The target is a bacterial transcriptional regulator, the AbiEi antitoxin of a type IV toxin-antitoxin system. The binder is a helical miniprotein of 74 residues.

Target sequence: MSDLKAAIIAQTDIAPSGQVWVPTDFAHLGGRDAVDKALQRLVAAGQLRRIDRGLYDRPKMNSLTKKAAAPDYRAIVDAIARRDQLRLLVDGMTAANDLGLTDAVPAHVTIHTDARRRAIQLDKLTIQFKLTAPSRLYWAGRPAMRIVQALHWLKDTLPADKPRIVKRLTALLDDPVQGDSIRHDLLVGFHTLPAWMQAIVRELPECDPQAGEFEAPGAVSSKRLKHREASA

Starting binder: MKELIEEYKKLLAELQAVEDELKEEFKENEEHYKKYGHYPDGEYSYRTEQKIDKMYELLEKMEAIVKEKLKEEQ

Structure prediction before any mutation:
């Protein structure tokens, strides 16, 4: 029991700041009942925080307020998806804010999902869940989820703001770690998008599925009518 | 007091029935998707959305009863 608590803490020490844990993350360290008891004891000792039933983190103290910082909603949502095997689709305002496409800060984070769940409240963070039909959850948890959700929210401002938005999205797609997976996801799911969004996505680099003359990644076909640097 | 409790019980039974129907419809949607590569047509999706709306209507009514109960206890 005491060895198990030390092992759990050691694992949480090497993880990225802000990680949220579920009991099954520690299944290699002990049986489920033993892990659950160890987690309960670590919470009682103040070494972990229980965010909600079966959700734990290591609180980071804010030196100015002397209070534990609220966790990032993304870490909570990722842990719930891992624990419960749910499709979780973030709301458009939160997605747009996450991508730096708006300064608007959502009052609550709304997560569309295929199972009813009560809200999570922790300090100033509120995560609400909204039951949503599977046909509207295609993008849930997918690499392009936030781009699609942000564009839905930005629809009414796009005519005036399109150059800025396209420039920012292009920069996101140029990211060497995530850009290729997002681009591929947009291509695979292109036909699920409404026509107005398809038009926007076609302006992004290598996100036009009708430009099927490419044989290799990164190559621009001589048969393409426009070049990436020439599009506006 | 008893009127509020009986109304709450009635709403809870209706909520359970709607949730059971939604669970079956979600399962049917997924089976359809696995078989055909797309979800059922828009009329089916519209009926499912109406049931989701009904579920939230019932939850709102139940919340109102709880608030009224708390007021009576003050």
């Amino acid at each position: 029991m005491s060895d198990l608590k030390a092992a759990i803490i050691a694992q949480t020490d090497i993880a990225p700041s802000g990680q949220v844990w579920v009991p099954t993350d520690f299944a290699h360290l002990g049986g489920r009942d033993a892990v659950d008891k160890a987690l309960q004891r670590l919470v009682a000792a103040g070494q972990l925080r229980r965010i909600d039933r079966g959700l734990y983190d290591r609180p980071k103290m804010n030196s100015l307020t002397k209070k534990a910082a609220a966790p990032d909603y993304r870490a909570i949502v990722d842990a719930i998806a891992r624990r419960d095997q749910l499709r979780l689709l973030v709301d458009g305002m939160t997605a747009a804010n996450d991508l730096g496409l708006t300064d608007a800060v959502p009052a609550h984070v709304t997560i569309h999902t295929d199972a009813r769940r009560r809200a999570i409240q922790l300090d100033k963070l509120t995560i609400q869940f909204k039951l949503t039909a599977p046909s509207r959850l295609y993008w849930a948890g997918r690499p392009a989820m936030r781009i699609v959700q942000a564009l839905h929210w930005l629809k009414d401002t796009l005519p005036a703001d399109k150059p800025r938005i396209v420039k920012r999205l292009t920069a996101l797609l140029d990211d060497p770690v995530q850009g290729d997976s997002i681009r591929h996801d947009l291509l695979v799911g292109f036909h699920t998008l409404p026509a107005w969004m398809q038009a926007i996505v076609r302006e992004l680099p290598e996100c036009d599925p009708q430009a099927g003359e490419f044989e290799a990644p990164g190559a621009v076909s001589s048969k393409r009518l426009k070049h990436r640097e020439a599009s506006a | 007091m008893k009127e509020l409790i009986e109304e709450y019980k009635k709403l809870l039974a209706e909520l359970q029935a709607v949730e059971d129907e939604l669970k079956e419809e979600f399962k049917e949607n997924e089976e359809h998707y696995k078989k055909y590569g797309h979800y059922p047509d828009g009329e089916y999706s519209y009926r499912t959305e109406q049931k989701i709306d009904k579920m939230y209507e019932l939850l709102e009514k139940m919340e109102a009863i709880v608030k009224e109960k708390l007021k009576e206890e003050q």

The site on the target comprises loop residues R87, D114, R116, T132 and A133, strand residue L131, and helical P134, S135 and R136. All structures and binding effects here are a computer model's predictions, not measurements. Each variant is made from, and compared with, the best design so far, called the incumbent. Replacements are always in the binder.

## Variant 1

True or false: E19Q/F26H/Y56F strengthens predicted binding.

Result: False; predicted binding weakens, and the variant cannot be placed reliably. In the incumbent's first helix, E19 forms a salt bridge with target R116, while F26 rests against target D114 and L131 through P134. In the second helix, Y56 hydrogen-bonds to the target's L131 backbone. Losing the charge, the nonpolar ring or the hydroxyl could each matter.

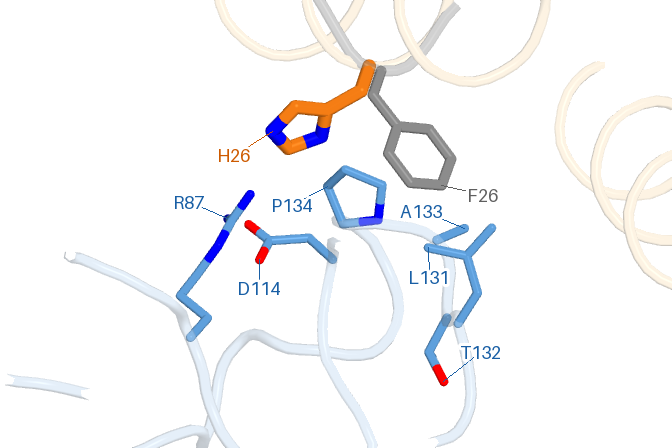
F26H overlaid on the incumbent's pose, with the old side chain gray, the new one orange, and target residues, including D114 and L131 through P134, blue. Each close-up shows one of several predicted models, with close polar atoms joined by dashes; some don't hold up in repeat predictions, and the text doesn't count them.

## Variant 2

Is L15Q/E19D/F26V bad news for predicted binding?

Result: Yes, very bad news. No trustworthy complex emerges. Binder L15 only grazed target R116, and aspartate keeps position 19 negative, so the likeliest cause is that valine cannot cover the surface F26 did.

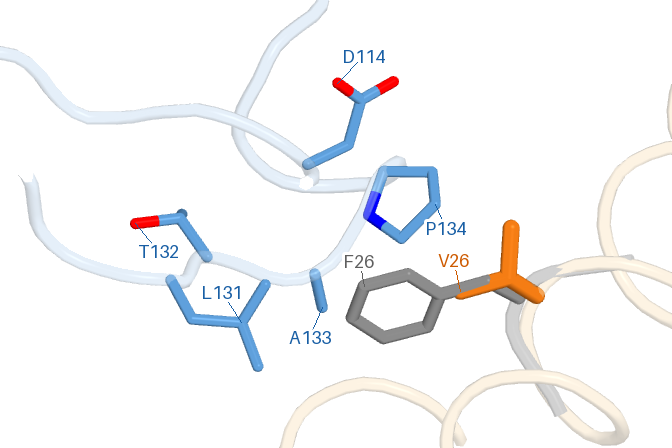
F26V overlaid on the incumbent's pose, beside target D114 and L131 through P134.

## Variant 3

Assume I52V/M55R is introduced. Is binding predicted to drop?

Result: Yes, sharply, and the binding pose becomes uncertain. In the second helix, I52 lay against target L131, T132 and A133, and M55 against target R116 and L131. Valine offers less nonpolar surface, and the new arginine may repel target R116.

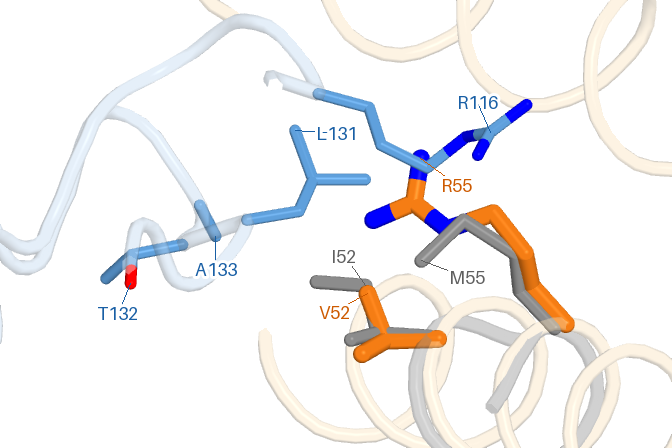
I52V/M55R overlaid on the incumbent's pose, near target R116, L131, T132 and A133.

## Variant 4

How would you rate E19N/F26Y/E49D for predicted binding?

Result: Very harmful, most likely, with no dependable docking. Binder E19 and E49 paired with target R116 and R136, respectively. Asparagine drops the first charge, aspartate shortens the second's reach, and tyrosine brings a hydroxyl to a largely nonpolar patch. Their effects cannot be separated.

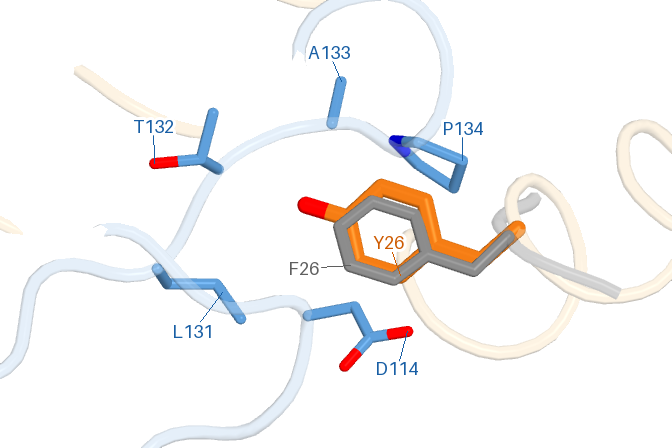
F26Y overlaid on the incumbent's pose, against target D114 and L131 through P134.

## Variant 5

Is predicted binding better after E30Y/M55F/I65V, or not?

Result: Better, yes. E30 had a salt bridge with target R87. Y30 instead hydrogen-bonds to target R87 and D114 and lies against both, plus P134. F55 keeps methionine's partners, target R116 and L131, and position 65 stays off the interface. Tyrosine's wider contacts plausibly help, though all three replacements arrive together and are carried forward.

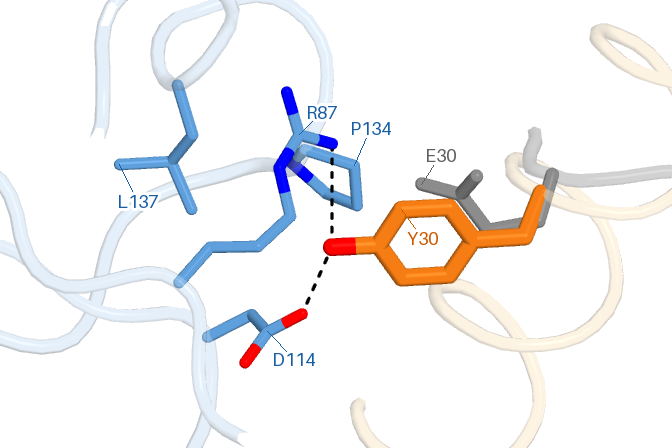
E30Y among target R87, D114, P134 and L137.

## Variant 6

Following Y30V/L59Q, how does predicted binding compare with the incumbent's?

Result: It is worse. V30 still touches target P134 but loses R87 and D114, and binder N29 also slips off P134. Position 59 brushes target R116 either way, which points to the missing tyrosine as the likely cost.

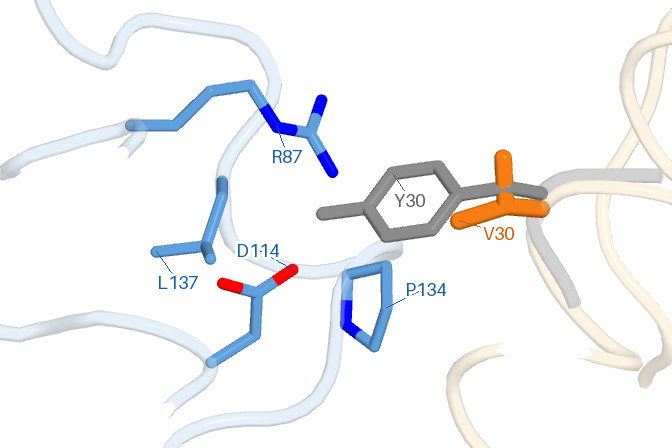
Y30V near target R87, D114, P134 and L137.

## Variant 7

True or false: N29M/Y56S is predicted to strengthen binding.

Result: True, predicted binding improves, and this becomes the incumbent. M29 meets target P134 as asparagine did, perhaps offering the proline ring a better nonpolar partner. Yet S56 gives up tyrosine's packing and hydrogen bond with target L131, merely grazing K130, and binder I52 loses target T132. The contacts do not readily explain the gain.

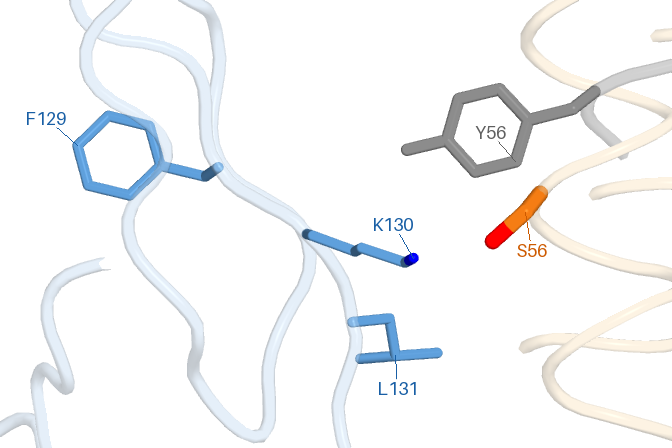
Y56S beside target F129, K130 and L131.

## Variant 8

Would E19K/E31D be bad news for predicted binding?

Result: Yes, severely so; the model finds no convincing arrangement. Binder E31 had no lasting target contact, whereas E19 both leaned on and paired with target R116. Lysine probably turns that attraction into repulsion.

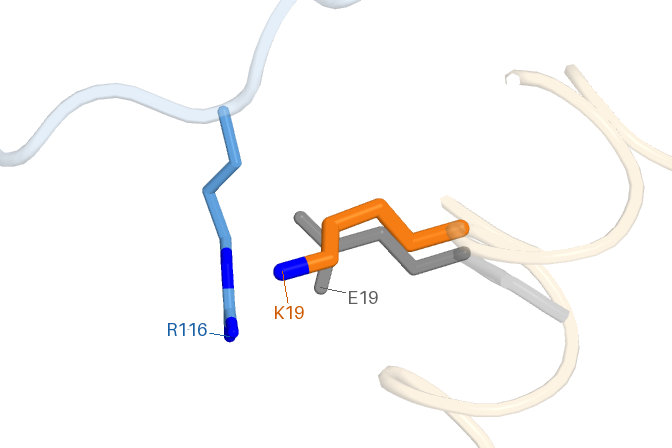
E19K overlaid on the incumbent's pose, next to target R116.

## Variant 9

Suppose E19Y/F26R/K34R is introduced. Is binding predicted to drop?

Result: Yes, steeply, leaving the binder's placement in doubt. Tyrosine cannot form the salt bridge with target R116, and arginine puts a charge where F26 covered target L131, A133 and P134. Either could be costly. Binder K34 was not a regular part of the interface.

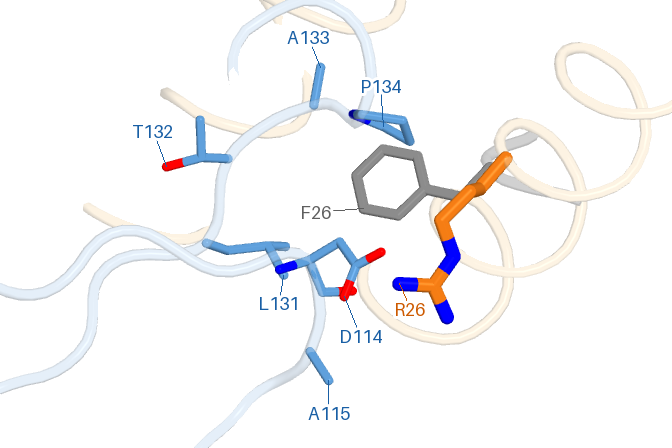
F26R overlaid on the incumbent's pose, near target D114, A115 and L131 through P134.

## Variant 10

What rating does Q16D/T48V earn for predicted binding?

Result: Beneficial, most likely, and both replacements stay. Neither original residue held a steady target contact. Now D16, about a helical turn from binder E19, adds a salt bridge to target R116, while V48 lightly touches target A133. The extra charge pairing seems the likelier contributor.

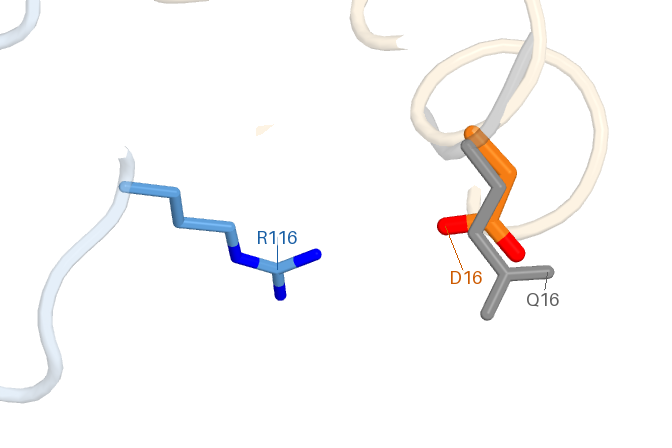
Q16D beside target R116.

## Variant 11

Is binding expected to be better after E19D/M29I/Y39H, or not?

Result: Not; it is expected to be worse. D19 keeps the salt bridge with target R116, and I29 still meets target P134. In the binder's loop, Y39 touched target P134 and S135, but H39 reaches only S135. That reduced coverage may explain the decline.

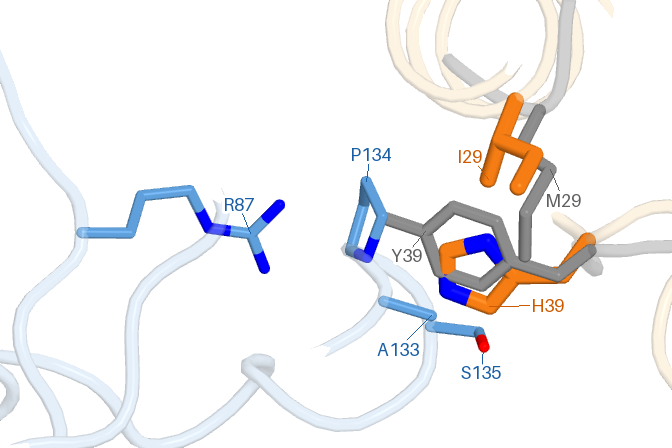
Y39H and M29I near target R87, A133, P134 and S135.

## Variant 12

After L15I/I52K/L59V, how does the binder compare with the incumbent?

Result: It is predicted to bind far worse, without a credible pose. By now, binder L15 rests on target R116 and I52 on target A133, while L59 hardly reaches R116. Lysine at a nonpolar contact is a plausible culprit, though the two beta-branched replacements could also disturb the helices.

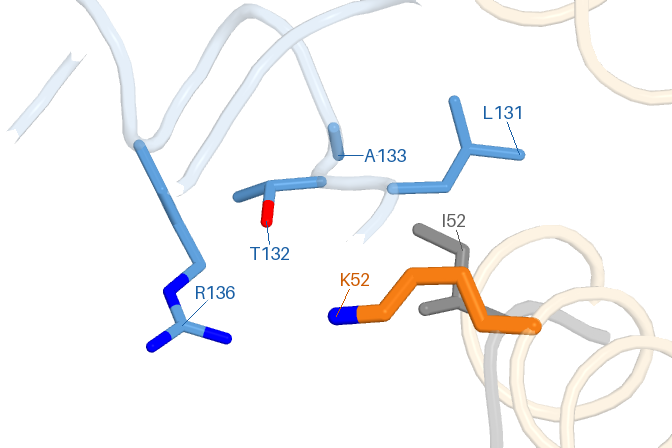
I52K near target L131, T132, A133 and R136.

## Variant 13

True or false: Y30F/F55L improves predicted binding.

Result: False; predicted binding gets much weaker, and no reliable complex forms in the model. F30 lacks the hydroxyl for hydrogen bonds to target R87 and D114, while L55 removes the ring lying on target R116 and L131. Either loss could be responsible.

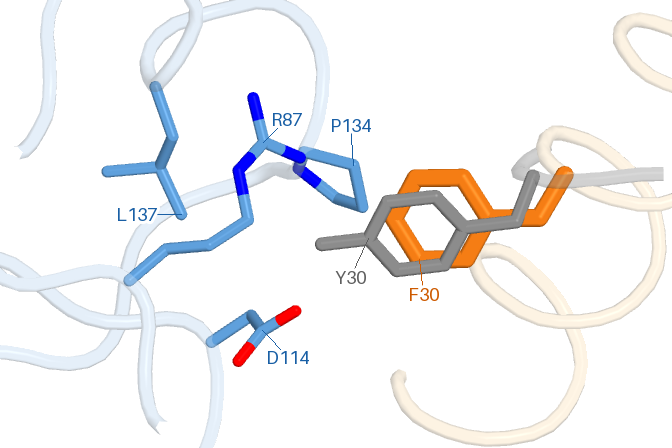
Y30F overlaid on the incumbent's pose, among target R87, D114, P134 and L137.

## Variant 14

Does F26R/Y30D/Y39I spell bad news for predicted binding?

Result: Yes, the predicted loss is large and the pose unresolved. Three aromatic rings that surrounded target P134 disappear at once. D30 might also repel target D114.

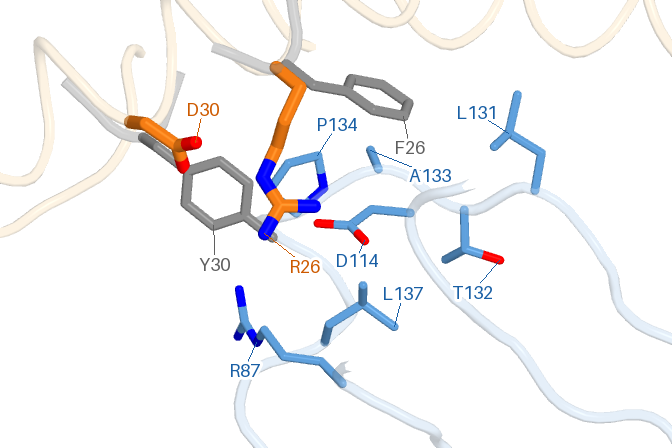
F26R/Y30D overlaid on the incumbent's pose, near target R87, D114 and L131 through P134.

## Variant 15

If K23M/L59Q is introduced, is binding predicted to drop?

Result: No, it is predicted to stay about level, and the incumbent remains. M23 gains a contact with target L131 that lysine lacked, and Q59 skims target R116 as leucine did. An added contact need not bring an advantage.

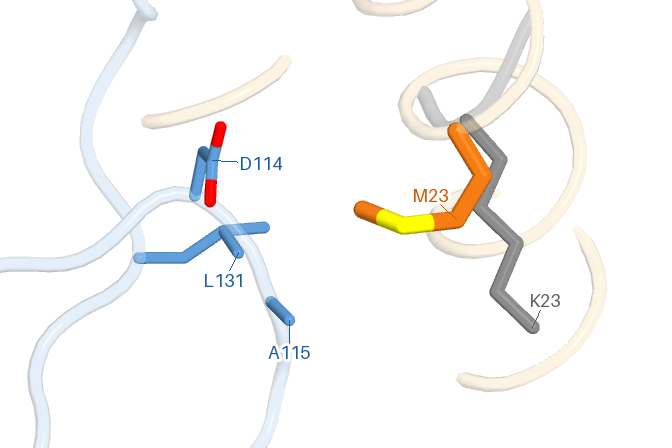
K23M beside target D114, A115 and L131.

## Variant 16

How does F26L/F55L rate as a change to predicted binding?

Result: Very harmful, most likely; the model cannot settle on a placement. Both phenylalanines touched target L131, with F26 extending to target P134 and F55 to target R116. Leucine is also nonpolar, so ring size or flatness probably matters at one or both positions.

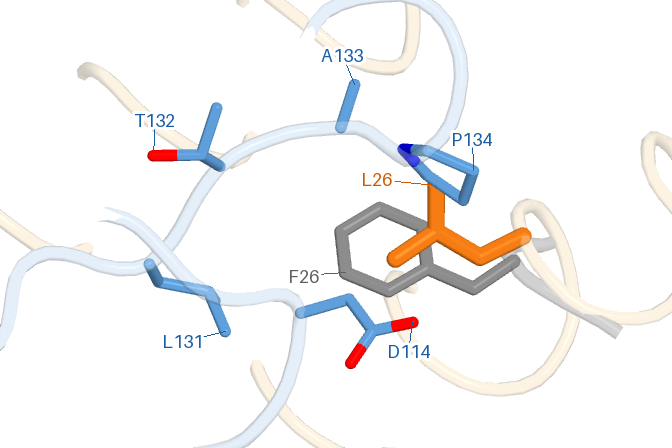
F26L overlaid on the incumbent's pose, against target D114 and L131 through P134.

## Variant 17

Is predicted binding better with L15R/Y30W, or not?

Result: Not; it is worse. R15 still touches target R116 but brings a like charge close, and binder D16 loses its salt bridge there. W30 holds none of tyrosine's contacts with target R87, D114 and P134, perhaps because it fits poorly.

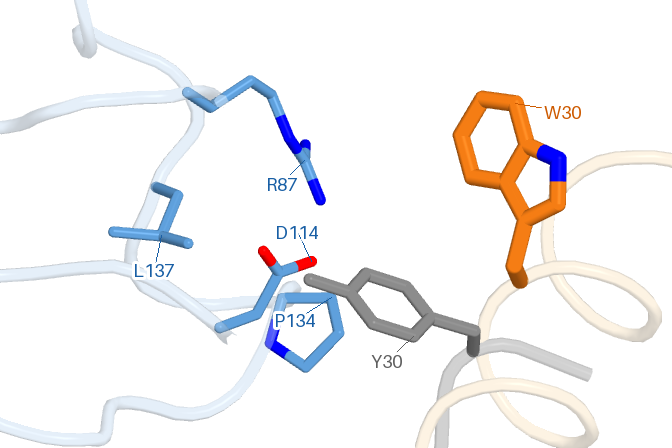
Y30W near target R87, D114, P134 and L137.

## What the target wants

The best design is variant 10, carrying Q16D/N29M/E30Y/T48V/M55F/Y56S/I65V. It is predicted to bind far better than the starting binder, with a confidently modelled interface.

Final binder: MKELIEEYKKLLAELDAVEDELKEEFKEMYEHYKKYGHYPDGEYSYRVEQKIDKFSELLEKMEAVVKEKLKEEQ

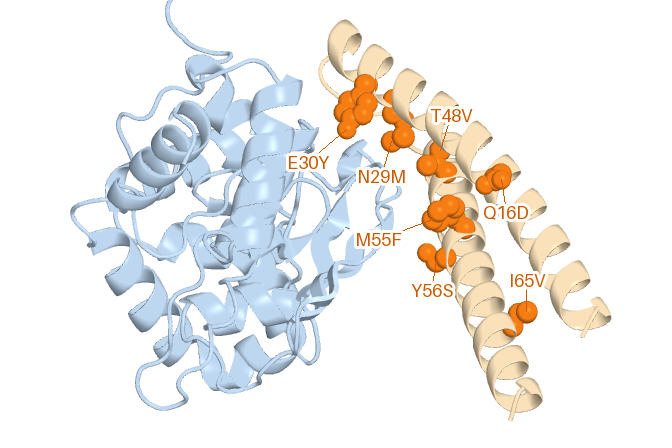
The whole final complex, with the target pale blue, the binder pale orange, and side chains that differ from the start as orange spheres.

Around target R116, the predictions favor acidic side chains at binder positions 16 and 19, flanked by nonpolar L15 and F55. The latter also covers target L131.

Along target L131 through P134, they favor phenylalanine at binder position 26, supported by I52 on target A133, M29 on target P134, and Y39 on target P134 and S135. At binder position 30 they favor tyrosine, which combines ring packing with hydrogen bonds to target R87 and D114. Binder positions 23, 56 and 59 appear more forgiving.

The predictions argue against positive charges at binder positions 15, 19, 26, 52 and 55, and against giving up F26, Y30, Y39 or F55. Because every variant combines replacements, these preferences for individual positions remain inferences.